The target is the type IV secretion protein Rhs from Pseudomonadota, possibly a single domain of it.

Target sequence: MTLNEEVKKKINDQYGAEAIVEDWSFIVDDLSKSFQWSGSKIQWSMVSGHEYRKLDGRYDDWLMQINAFISGGAASDAINTSSLFYYINDSSLDFAVLMETSQFYGFLNYVINTIPQHHYFTDEKKRWCLVISSEGYIDFGYSNKNF

Starting nanobody (VHH), numbered sequentially along the chain: EVQLVESGGGLVQAGDSLRLSCTASGRTSGIYYMAWFRQAPGKEREFVSVIRWSGGFTDYADSVRGRFSISADSAKNTVYLQMNSLKPEDTAVYYCAVLEKDYKGLYIFPGLYSHWGQGTQVTVSS

Backbone model:
């Protein structure tokens, strides 16, 4: 069973089929227009309200640092005032995830422990983005969109 | 439809060079980006390099920057990946792929690519 098949089955079993977004190009299209980019990375120097942290130590220590960053900064307020979030990852996954923000922290724990590479979280209207990179950075900020 | 055929893989020693080729055929007018991805045993497919088909833009994964170079010969509908200073961790199946739209920096997402080659094996011995 591939990582794509394993993750899709897990999400379907635990969160329901509605969480799986098969045709997810619109999420990527919206994200590409909501931020300035430098190569393959968001140009964070141009991002309003940018907060970031280098994750230290062993991978086992990253989740605690990620949770502390989110709870101690603007990301928690942004998440709590949103109804839904999208998740995409630059691995072999060929789907995106849509979930209620009440499920955010449980889902975060699962993907950080299961899926390699870069993790992207954004709200339904693409007003904020949270990125956790495989190089050990976490970045948060607000898009240039006004809704 | 666009069809993609990779070639040039093989077994080499660490420090050696290889050049991969990817030839596109069929309906090539929709190509925006051509990219190389690779997949090592037990790992996820990962971005290696991209070139804008119309020219003027290239990018590389940090793990290969400075060692790999992507180029295109539009007359032959072919993209090349020159791989220098090969390391054992470069061992993988290398795939070329076509992206038909500009998603800015999100060209690193393999799930957005519409057409894929069959892959060519590169094995680097220590």
């Amino acid at each position: 069973m591939t990582l794509n098949e394993e993750v899709k089955k897990k999400i379907n079993d635990q969160y329901g089929a509605e969480a799986i977004v098969e045709d997810w190009s619109f999420i990527v299209d919206d994200l590409s227009k909501s931020f300035q980019w430098s190569g393959s990375k968001i140009q964070w120097s141009m991002v309003s309200g940018h907060e970031y942290r280098k994750l230290d130590g062993r991978y086992d220590d990253w989740l605690m640092q990620i949770n502390a960053f989110i709870s101690g900064g603007a990301a928690s307020d942004a998440i709590n005032t949103s109804s839904l979030f999208y998740y995409i990852n630059d691995s072999s996954l060929d789907f995106a995830v849509l979930m209620e923000t009440s499920q955010f922290y449980g889902f975060l724990n699962y993907v950080i422990n299961t899926i390699p590479q870069h993790h992207y979280f954004t709200d339904e209207k693409k007003r904020w983005c949270l990125v956790i990179s495989s190089e050990g950075y976490i970045d948060f900020g607000y898009s240039n969109k006004n809704f | 439809e666009v069809q993609l055929v990779e070639s040039g893989g093989g077994l080499v020693q660490a420090g050696d060079s290889l050049r991969l080729s990817c030839t596109a055929s069929g309906r090539t007018s929709g190509i925006y980006y051509m990219a190389w991805f690779r997949q090592a045993p037990g790992k996820e497919r990962e971005f290696v390099s991209v070139i804008r088909w119309s020219g003027g833009f290239t990018d590389y994964a940090d793990s290969v920057r400075g060692r790999f170079s992507i180029s295109a010969d539009s007359a032959k509908n072919t993209v090349y990946l020159q791989m220098n200073s090969l390391k054992p961790e470069d061992t993988a199946v290398y795939y070329c792929a076509v992206l038909e739209k500009d998603y800015k920096g999100l060209y690193i997402f393999p799930g957005l690519y519409s057409h894929w080659g069959q892959g060519t094996q590169v094995t680097v011995s220590s």

All structures and binding effects described here are computed predictions, and none has been measured.

## Mutant 1: L99G

L99G removes the side chain of a leucine in the binder's CDR3 that has no consistent contact with the target. Predicted binding is weaker, and the starting design remains the baseline. The mutant cannot be placed reliably on the target. Lost contacts do not explain this, but the leucine may support the shape of CDR3, which a flexible glycine could loosen.

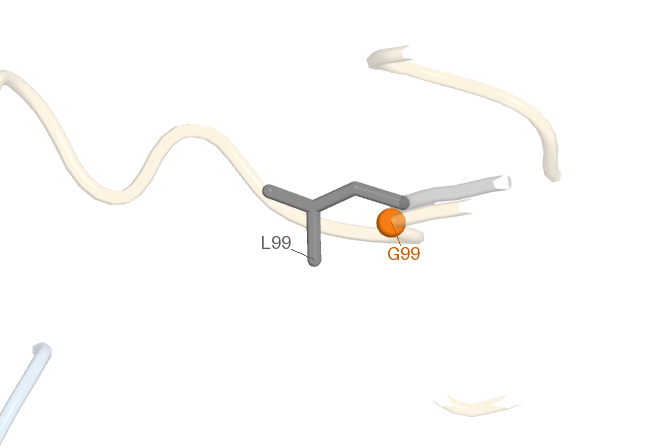
L99G is shown with the old side chain in gray and the new in orange; target residues, blue in these close-ups, are too distant to be drawn here. Here and below, any dashes link polar atoms that lie close in one sampled model; the text follows the consensus of the predictions, so the two can differ.

## Mutant 2: F57Y

F57Y adds a hydroxyl to a CDR2 phenylalanine that does not regularly reach the target. The modelled interaction gets stronger, and this mutant becomes the baseline. The new tyrosine only grazes G39 in a target loop, too little contact to explain the gain. A more polar side chain may simply suit this position at the edge of the interface.

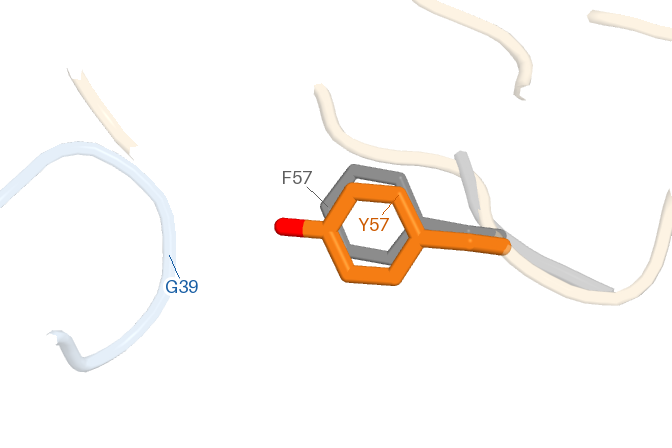
F57Y is shown with target residue G39.

## Mutant 3: D59N

D59N turns a CDR2 aspartate, in light contact with target G39 and S40, into its neutral amide. The substitution is predicted to be highly damaging, and the baseline keeps D59. No dependable binding mode emerges. Since the two side chains are nearly the same size, the negative charge or the hydrogen-bonding pattern of aspartate probably matters, although its faint target contacts do not show how.

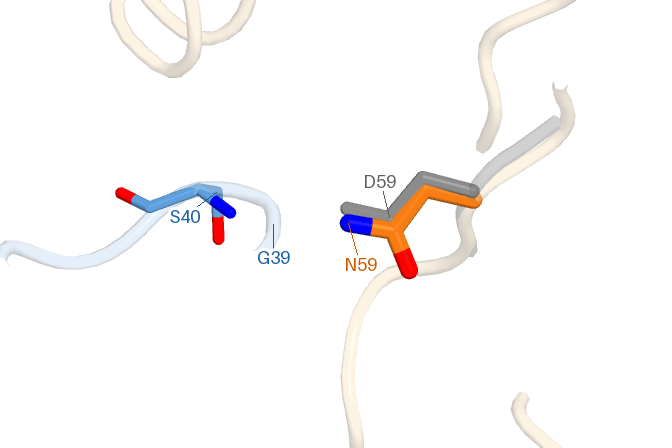
D59N is shown with target residues G39 and S40.

## Mutant 4: G111V

G111V places a branched side chain at a CDR3 glycine that brushes target W24, S91 and L93. This mutant ranks far lower than the baseline, and its position on the target is uncertain. The glycine may allow a close approach that leaves no room for valine, or it may adopt a backbone conformation that other residues disfavor.

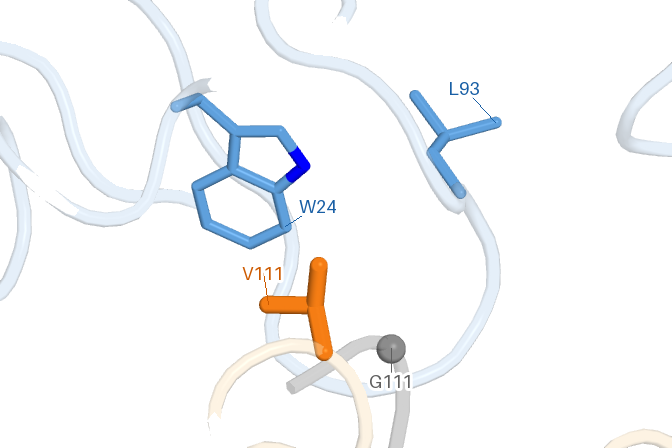
G111V is shown with target residues W24 and L93.

## Mutant 5: K104S

The binder's K104, in CDR3, lies against target S32 and W37, and K104S replaces it with a short, neutral side chain. Predicted binding is much weaker, so the lysine stays. The modelling yields no convincing complex. Lysine has a long hydrocarbon stem that can rest against a tryptophan, and serine probably lacks the reach, though the loss of charge could also contribute.

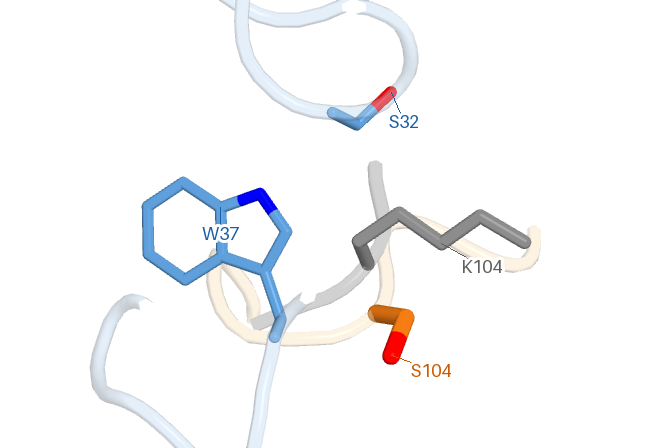
K104S is shown with target residues S32 and W37.

## Mutant 6: F109N

F109N puts a small polar residue in place of a CDR3 phenylalanine that nestles among target W24, I88, N89, D90 and Y120. The modelled interaction gets much weaker, and the substitution is dropped.

The asparagine touches target W24, D90 and S91 and hydrogen-bonds to the backbone of N89 and L93, while its own backbone bonds to that of D90. Binder K104 also gains a backbone hydrogen bond to target S32. However, position 109 no longer reaches target I88 or Y120. In the binder's framework, E44 loses its hydrogen bonds to target S92, and D62 loses its salt bridge to target K41. The new polar bonds apparently cannot make up for removing a ring from a largely hydrophobic pocket.

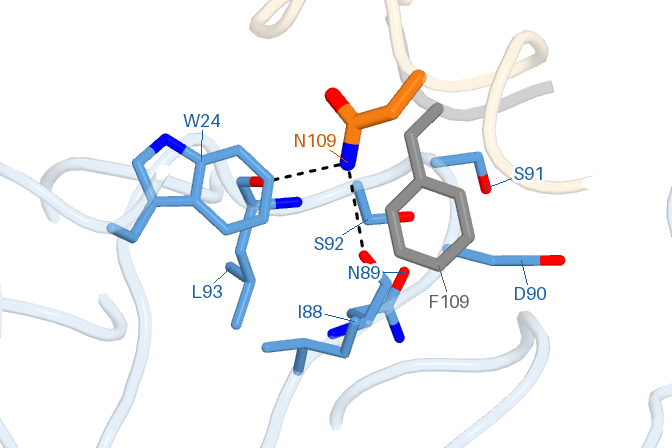
F109N is shown with target residues W24, I88, N89, D90, S91, S92 and L93.

## Mutant 7: Y107N

Y107N exchanges a CDR3 tyrosine that rests on target S40 for a smaller polar residue. The mutant ranks far lower, leaving the baseline unchanged. It has no well-defined placement on the target. Asparagine can still form hydrogen bonds, but it probably cannot cover this target loop as the broad tyrosine ring does.

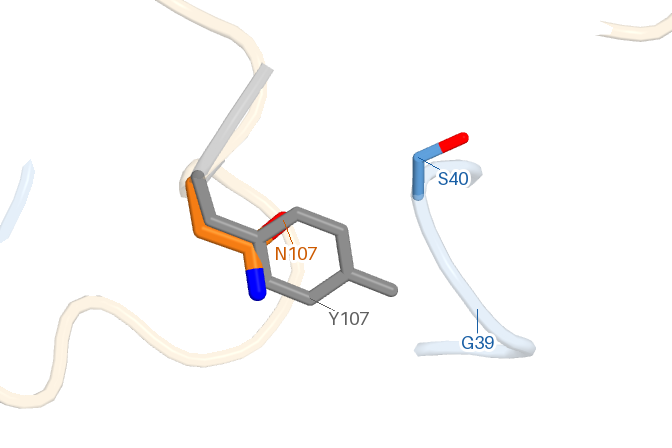
Y107N is shown with target residues G39 and S40.

## Mutant 8: P110A

The binder's P110 sits in CDR3 against target D90, and P110A removes its ring. Predicted binding is weaker, and the proline is retained. The alanine gives up the D90 contact and only skims target S91. Proline also restricts the backbone, so it may help to position the neighboring binder residue F109.

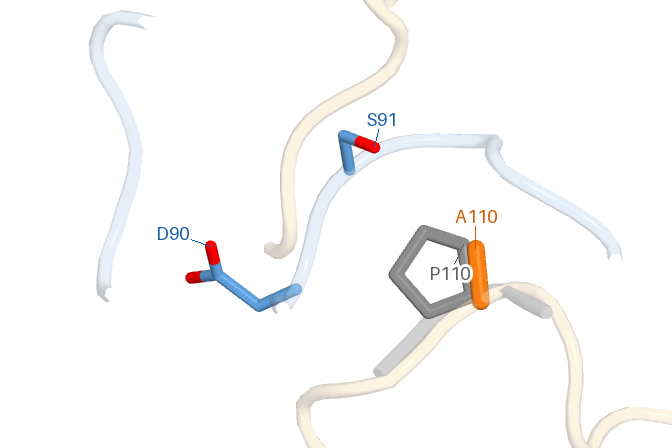
P110A is shown with target residues D90 and S91.

## Mutant 9: G105I

G105I introduces a bulky hydrophobic side chain at a CDR3 glycine that lightly touches target W37, G39 and S40. The change is predicted to be severely damaging and is not carried forward. No trustworthy arrangement of the complex is obtained. Isoleucine may crowd the adjacent target loop or distort a bend in CDR3 that depends on glycine.

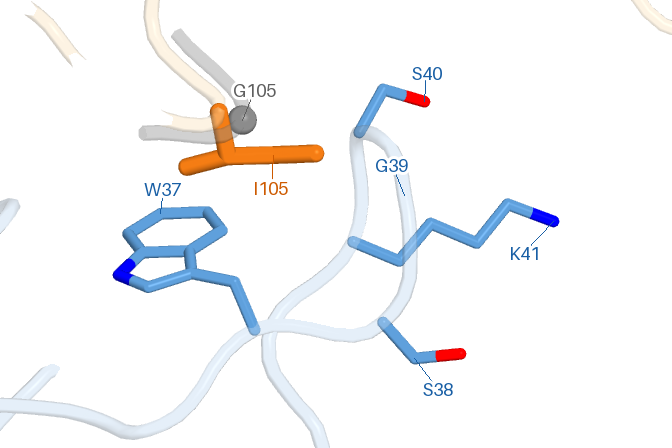
G105I, laid onto the earlier design's pose, is shown with target residues W37, S38, G39, S40 and K41.

## Mutant 10: Y107K

Y107K replaces the CDR3 tyrosine on target S40 with a long, positively charged residue. The modelled interaction gets far weaker, and the baseline keeps Y107. As with asparagine, the binding mode is unresolved. Neither a short amide nor a flexible cation stands in for tyrosine, which suggests a need for its ring, its precisely placed hydroxyl, or both.

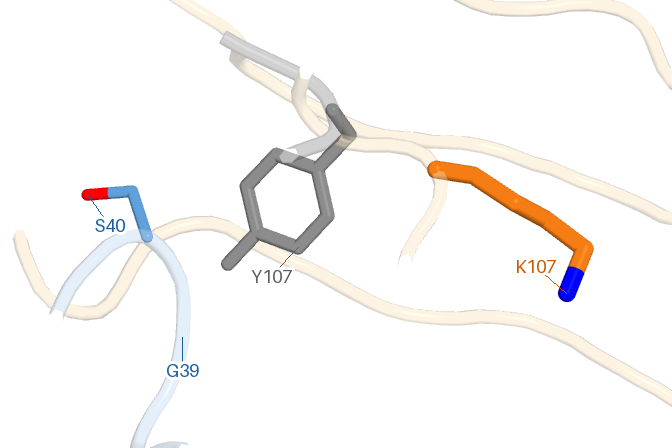
Y107K is shown with target residues G39 and S40.

## Mutant 11: G111D

G111D puts a negative charge at the CDR3 glycine in marginal contact with target W24, S91 and L93. The result ranks far below the baseline, so G111 stays. The mutant does not settle into a credible position on the target. Because hydrophobic valine and charged aspartate are both unfavorable, space or backbone geometry is a likelier constraint than polarity.

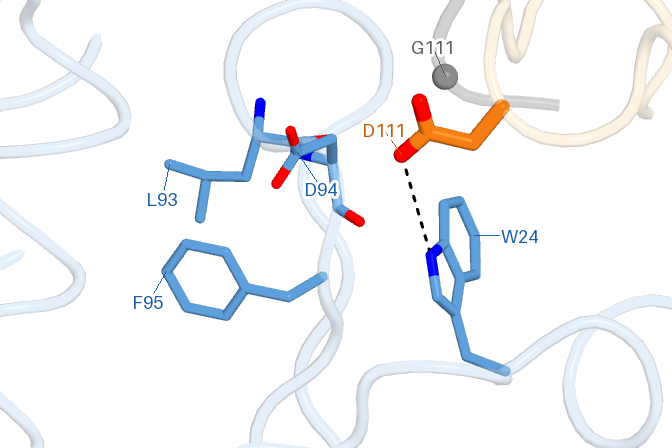
G111D is shown with target residues W24, L93, D94 and F95.

## Mutant 12: L106F

L106F enlarges a CDR3 leucine that contacts target V28, S32, W37 and Y120. The substitution is predicted to be advantageous and joins F57Y in the new baseline. Phenylalanine preserves those contacts and also reaches L31, on the same target helix as V28 and S32. The ring likely fills this hydrophobic patch more completely, with target W37 and Y120 as suitable aromatic neighbors.

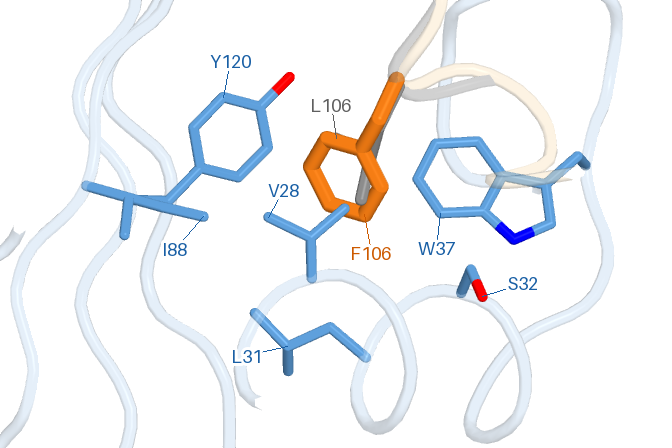
L106F is shown with target residues V28, L31, S32, W37, I88 and Y120.

## Mutant 13: F109Y

F109Y adds a hydroxyl to the CDR3 ring held by target W24, I88, N89, D90 and Y120. Predicted binding is far weaker, and the baseline retains F109.

The tyrosine still touches target W24, N89 and D90 and hydrogen-bonds to the D90 backbone, but it loses I88 and Y120. Binder F106 picks up the contact with target I88, while binder E44 loses both its contact with target L3 and its hydrogen bonds to S92. The pocket may lack room for a hydroxyl or disfavor burying one, shifting the binder. As with asparagine here, a new hydrogen bond comes at the expense of hydrophobic contacts.

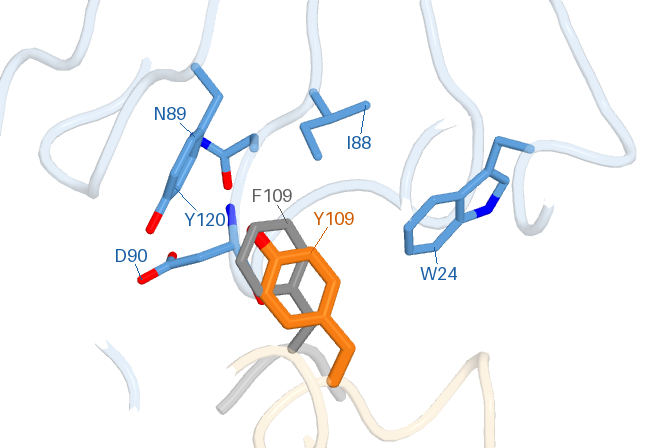
F109Y is shown with target residues W24, I88, N89, D90 and Y120.

## Mutant 14: F109I

F109I offers a branched aliphatic side chain to the same target pocket, where the phenylalanine meets W24, I88, N89, D90 and Y120. This mutant ranks much lower and is set aside. Its complex cannot be modelled with confidence. Taken with the asparagine and tyrosine results, this suggests that neither hydrophobicity nor aromaticity alone suffices, and that the pocket matches the flat, nonpolar shape of phenylalanine.

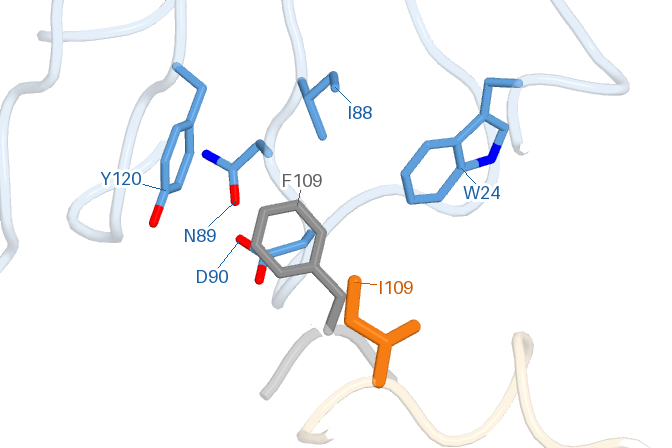
F109I is shown with target residues W24, I88, N89, D90 and Y120.

## Mutant 15: Y57S

Y57S shrinks the CDR2 tyrosine that grazes target G39. The substitution is predicted to be tolerated, with about the same ranking, and the baseline keeps the tyrosine. Serine makes no persistent target contact, while binder Y107 now lies against target G39. A ring therefore seems unnecessary at position 57. Serine and tyrosine share a hydroxyl that the original phenylalanine lacks, which fits a preference for polarity without establishing it.

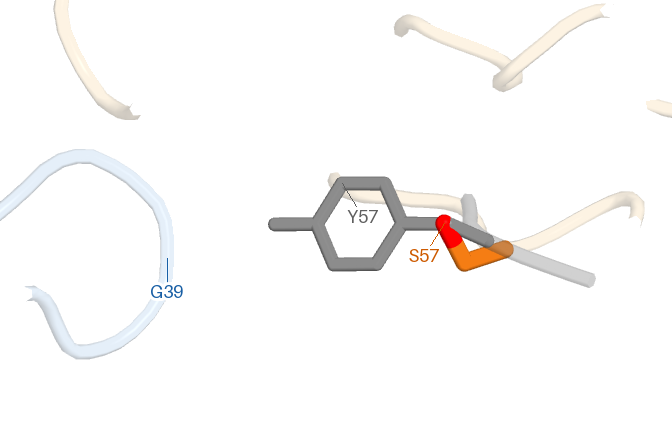
Y57S is shown with target residue G39.

## Mutant 16: D102G

D102G removes the side chain of a CDR3 aspartate that makes only glancing contact with target S32. The modelled interaction gets weaker, so D102 is kept.

The glycine has no lasting target contact, and the neighboring binder residue K101 loses its salt bridge to target D29. Binder K104 gains a backbone hydrogen bond to target S32, and binder F106 and Y107 gain contacts with target I88 and G39, respectively, but these appear not to compensate. The aspartate may hold the loop in a shape that presents K101 to the target helix.

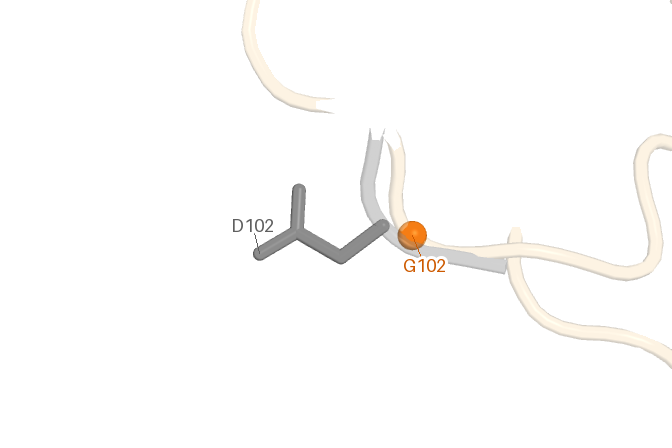
D102G is shown with no target residue near enough to be drawn.

## Mutant 17: L112W

L112W substitutes the largest aromatic residue for a CDR3 leucine that leans on target W24 and V28. Predicted binding is much weaker, and the leucine remains. The mutant has no reliable orientation on the target. Leucine already meets the helix surface here, so tryptophan is probably too large for the available space.

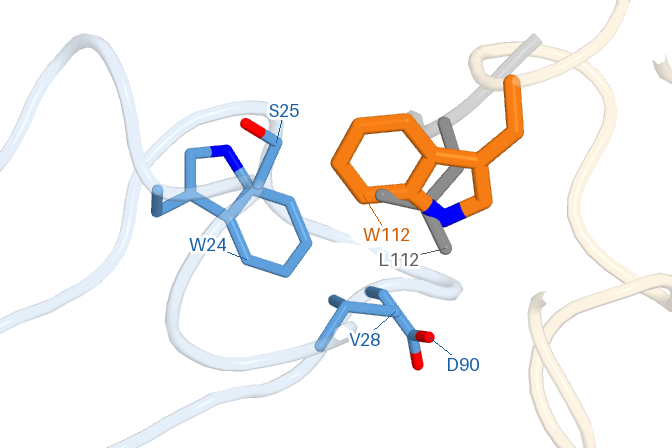
L112W is shown with target residues W24, S25, V28 and D90.

## The best design and what the target wants

The best design carries F57Y/L106F. It ranks far higher than the starting nanobody, and its interface is predicted with confidence.

Final sequence: EVQLVESGGGLVQAGDSLRLSCTASGRTSGIYYMAWFRQAPGKEREFVSVIRWSGGYTDYADSVRGRFSISADSAKNTVYLQMNSLKPEDTAVYYCAVLEKDYKGFYIFPGLYSHWGQGTQVTVSS

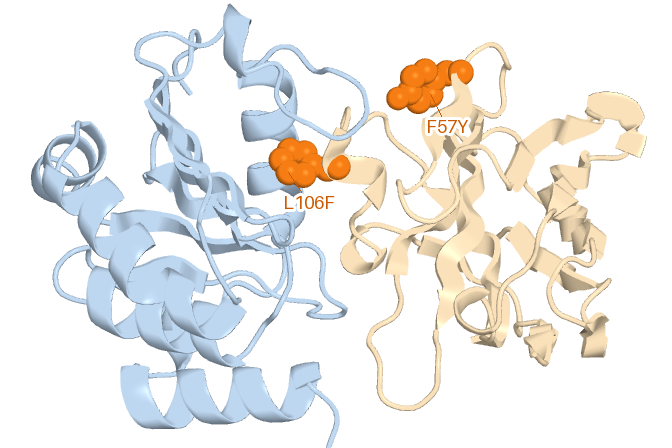
The whole final complex is shown with the target in pale blue, the binder in pale orange and the side chains that differ from the start as orange spheres.

The predictions favor a binder whose CDR3 fits closely shaped hydrophobic side chains against the target helix spanning W24 to S32 and the nearby strands and loops. Phenylalanine is preferred at binder position 109, among target W24, I88, N89, D90 and Y120, and at position 106, against target V28, L31, S32, W37 and Y120. Leucine suits position 112, beside target W24 and V28. Around this core, the models favor the long lysine at binder position 104 against target W37 and the tyrosine at 107, which hydrogen-bonds to the backbone of target S40.

Other contacts in the final model are not tested by direct substitution. Binder K101 forms a salt bridge with target D29, binder Y103 covers target V28 and D29, and binder I108 meets target S40 and D90. In the framework, E44 touches target L3 and hydrogen-bonds to S92, while D62 lies near the like charge of target E135.

The predictions also favor keeping binder residues that touch the target little but may shape the loops: glycine at 105 and 111, proline at 110, leucine at 99, and aspartate at 59 and 102. Position 57 is more permissive, accepting tyrosine or serine. They argue against adding bulk at 105, 111 or 112, placing glycine at 99 or 102, shortening the side chain at 104, replacing the ring at 107 with an amide or a cation, and trading the fit of F109 for extra hydrogen bonds.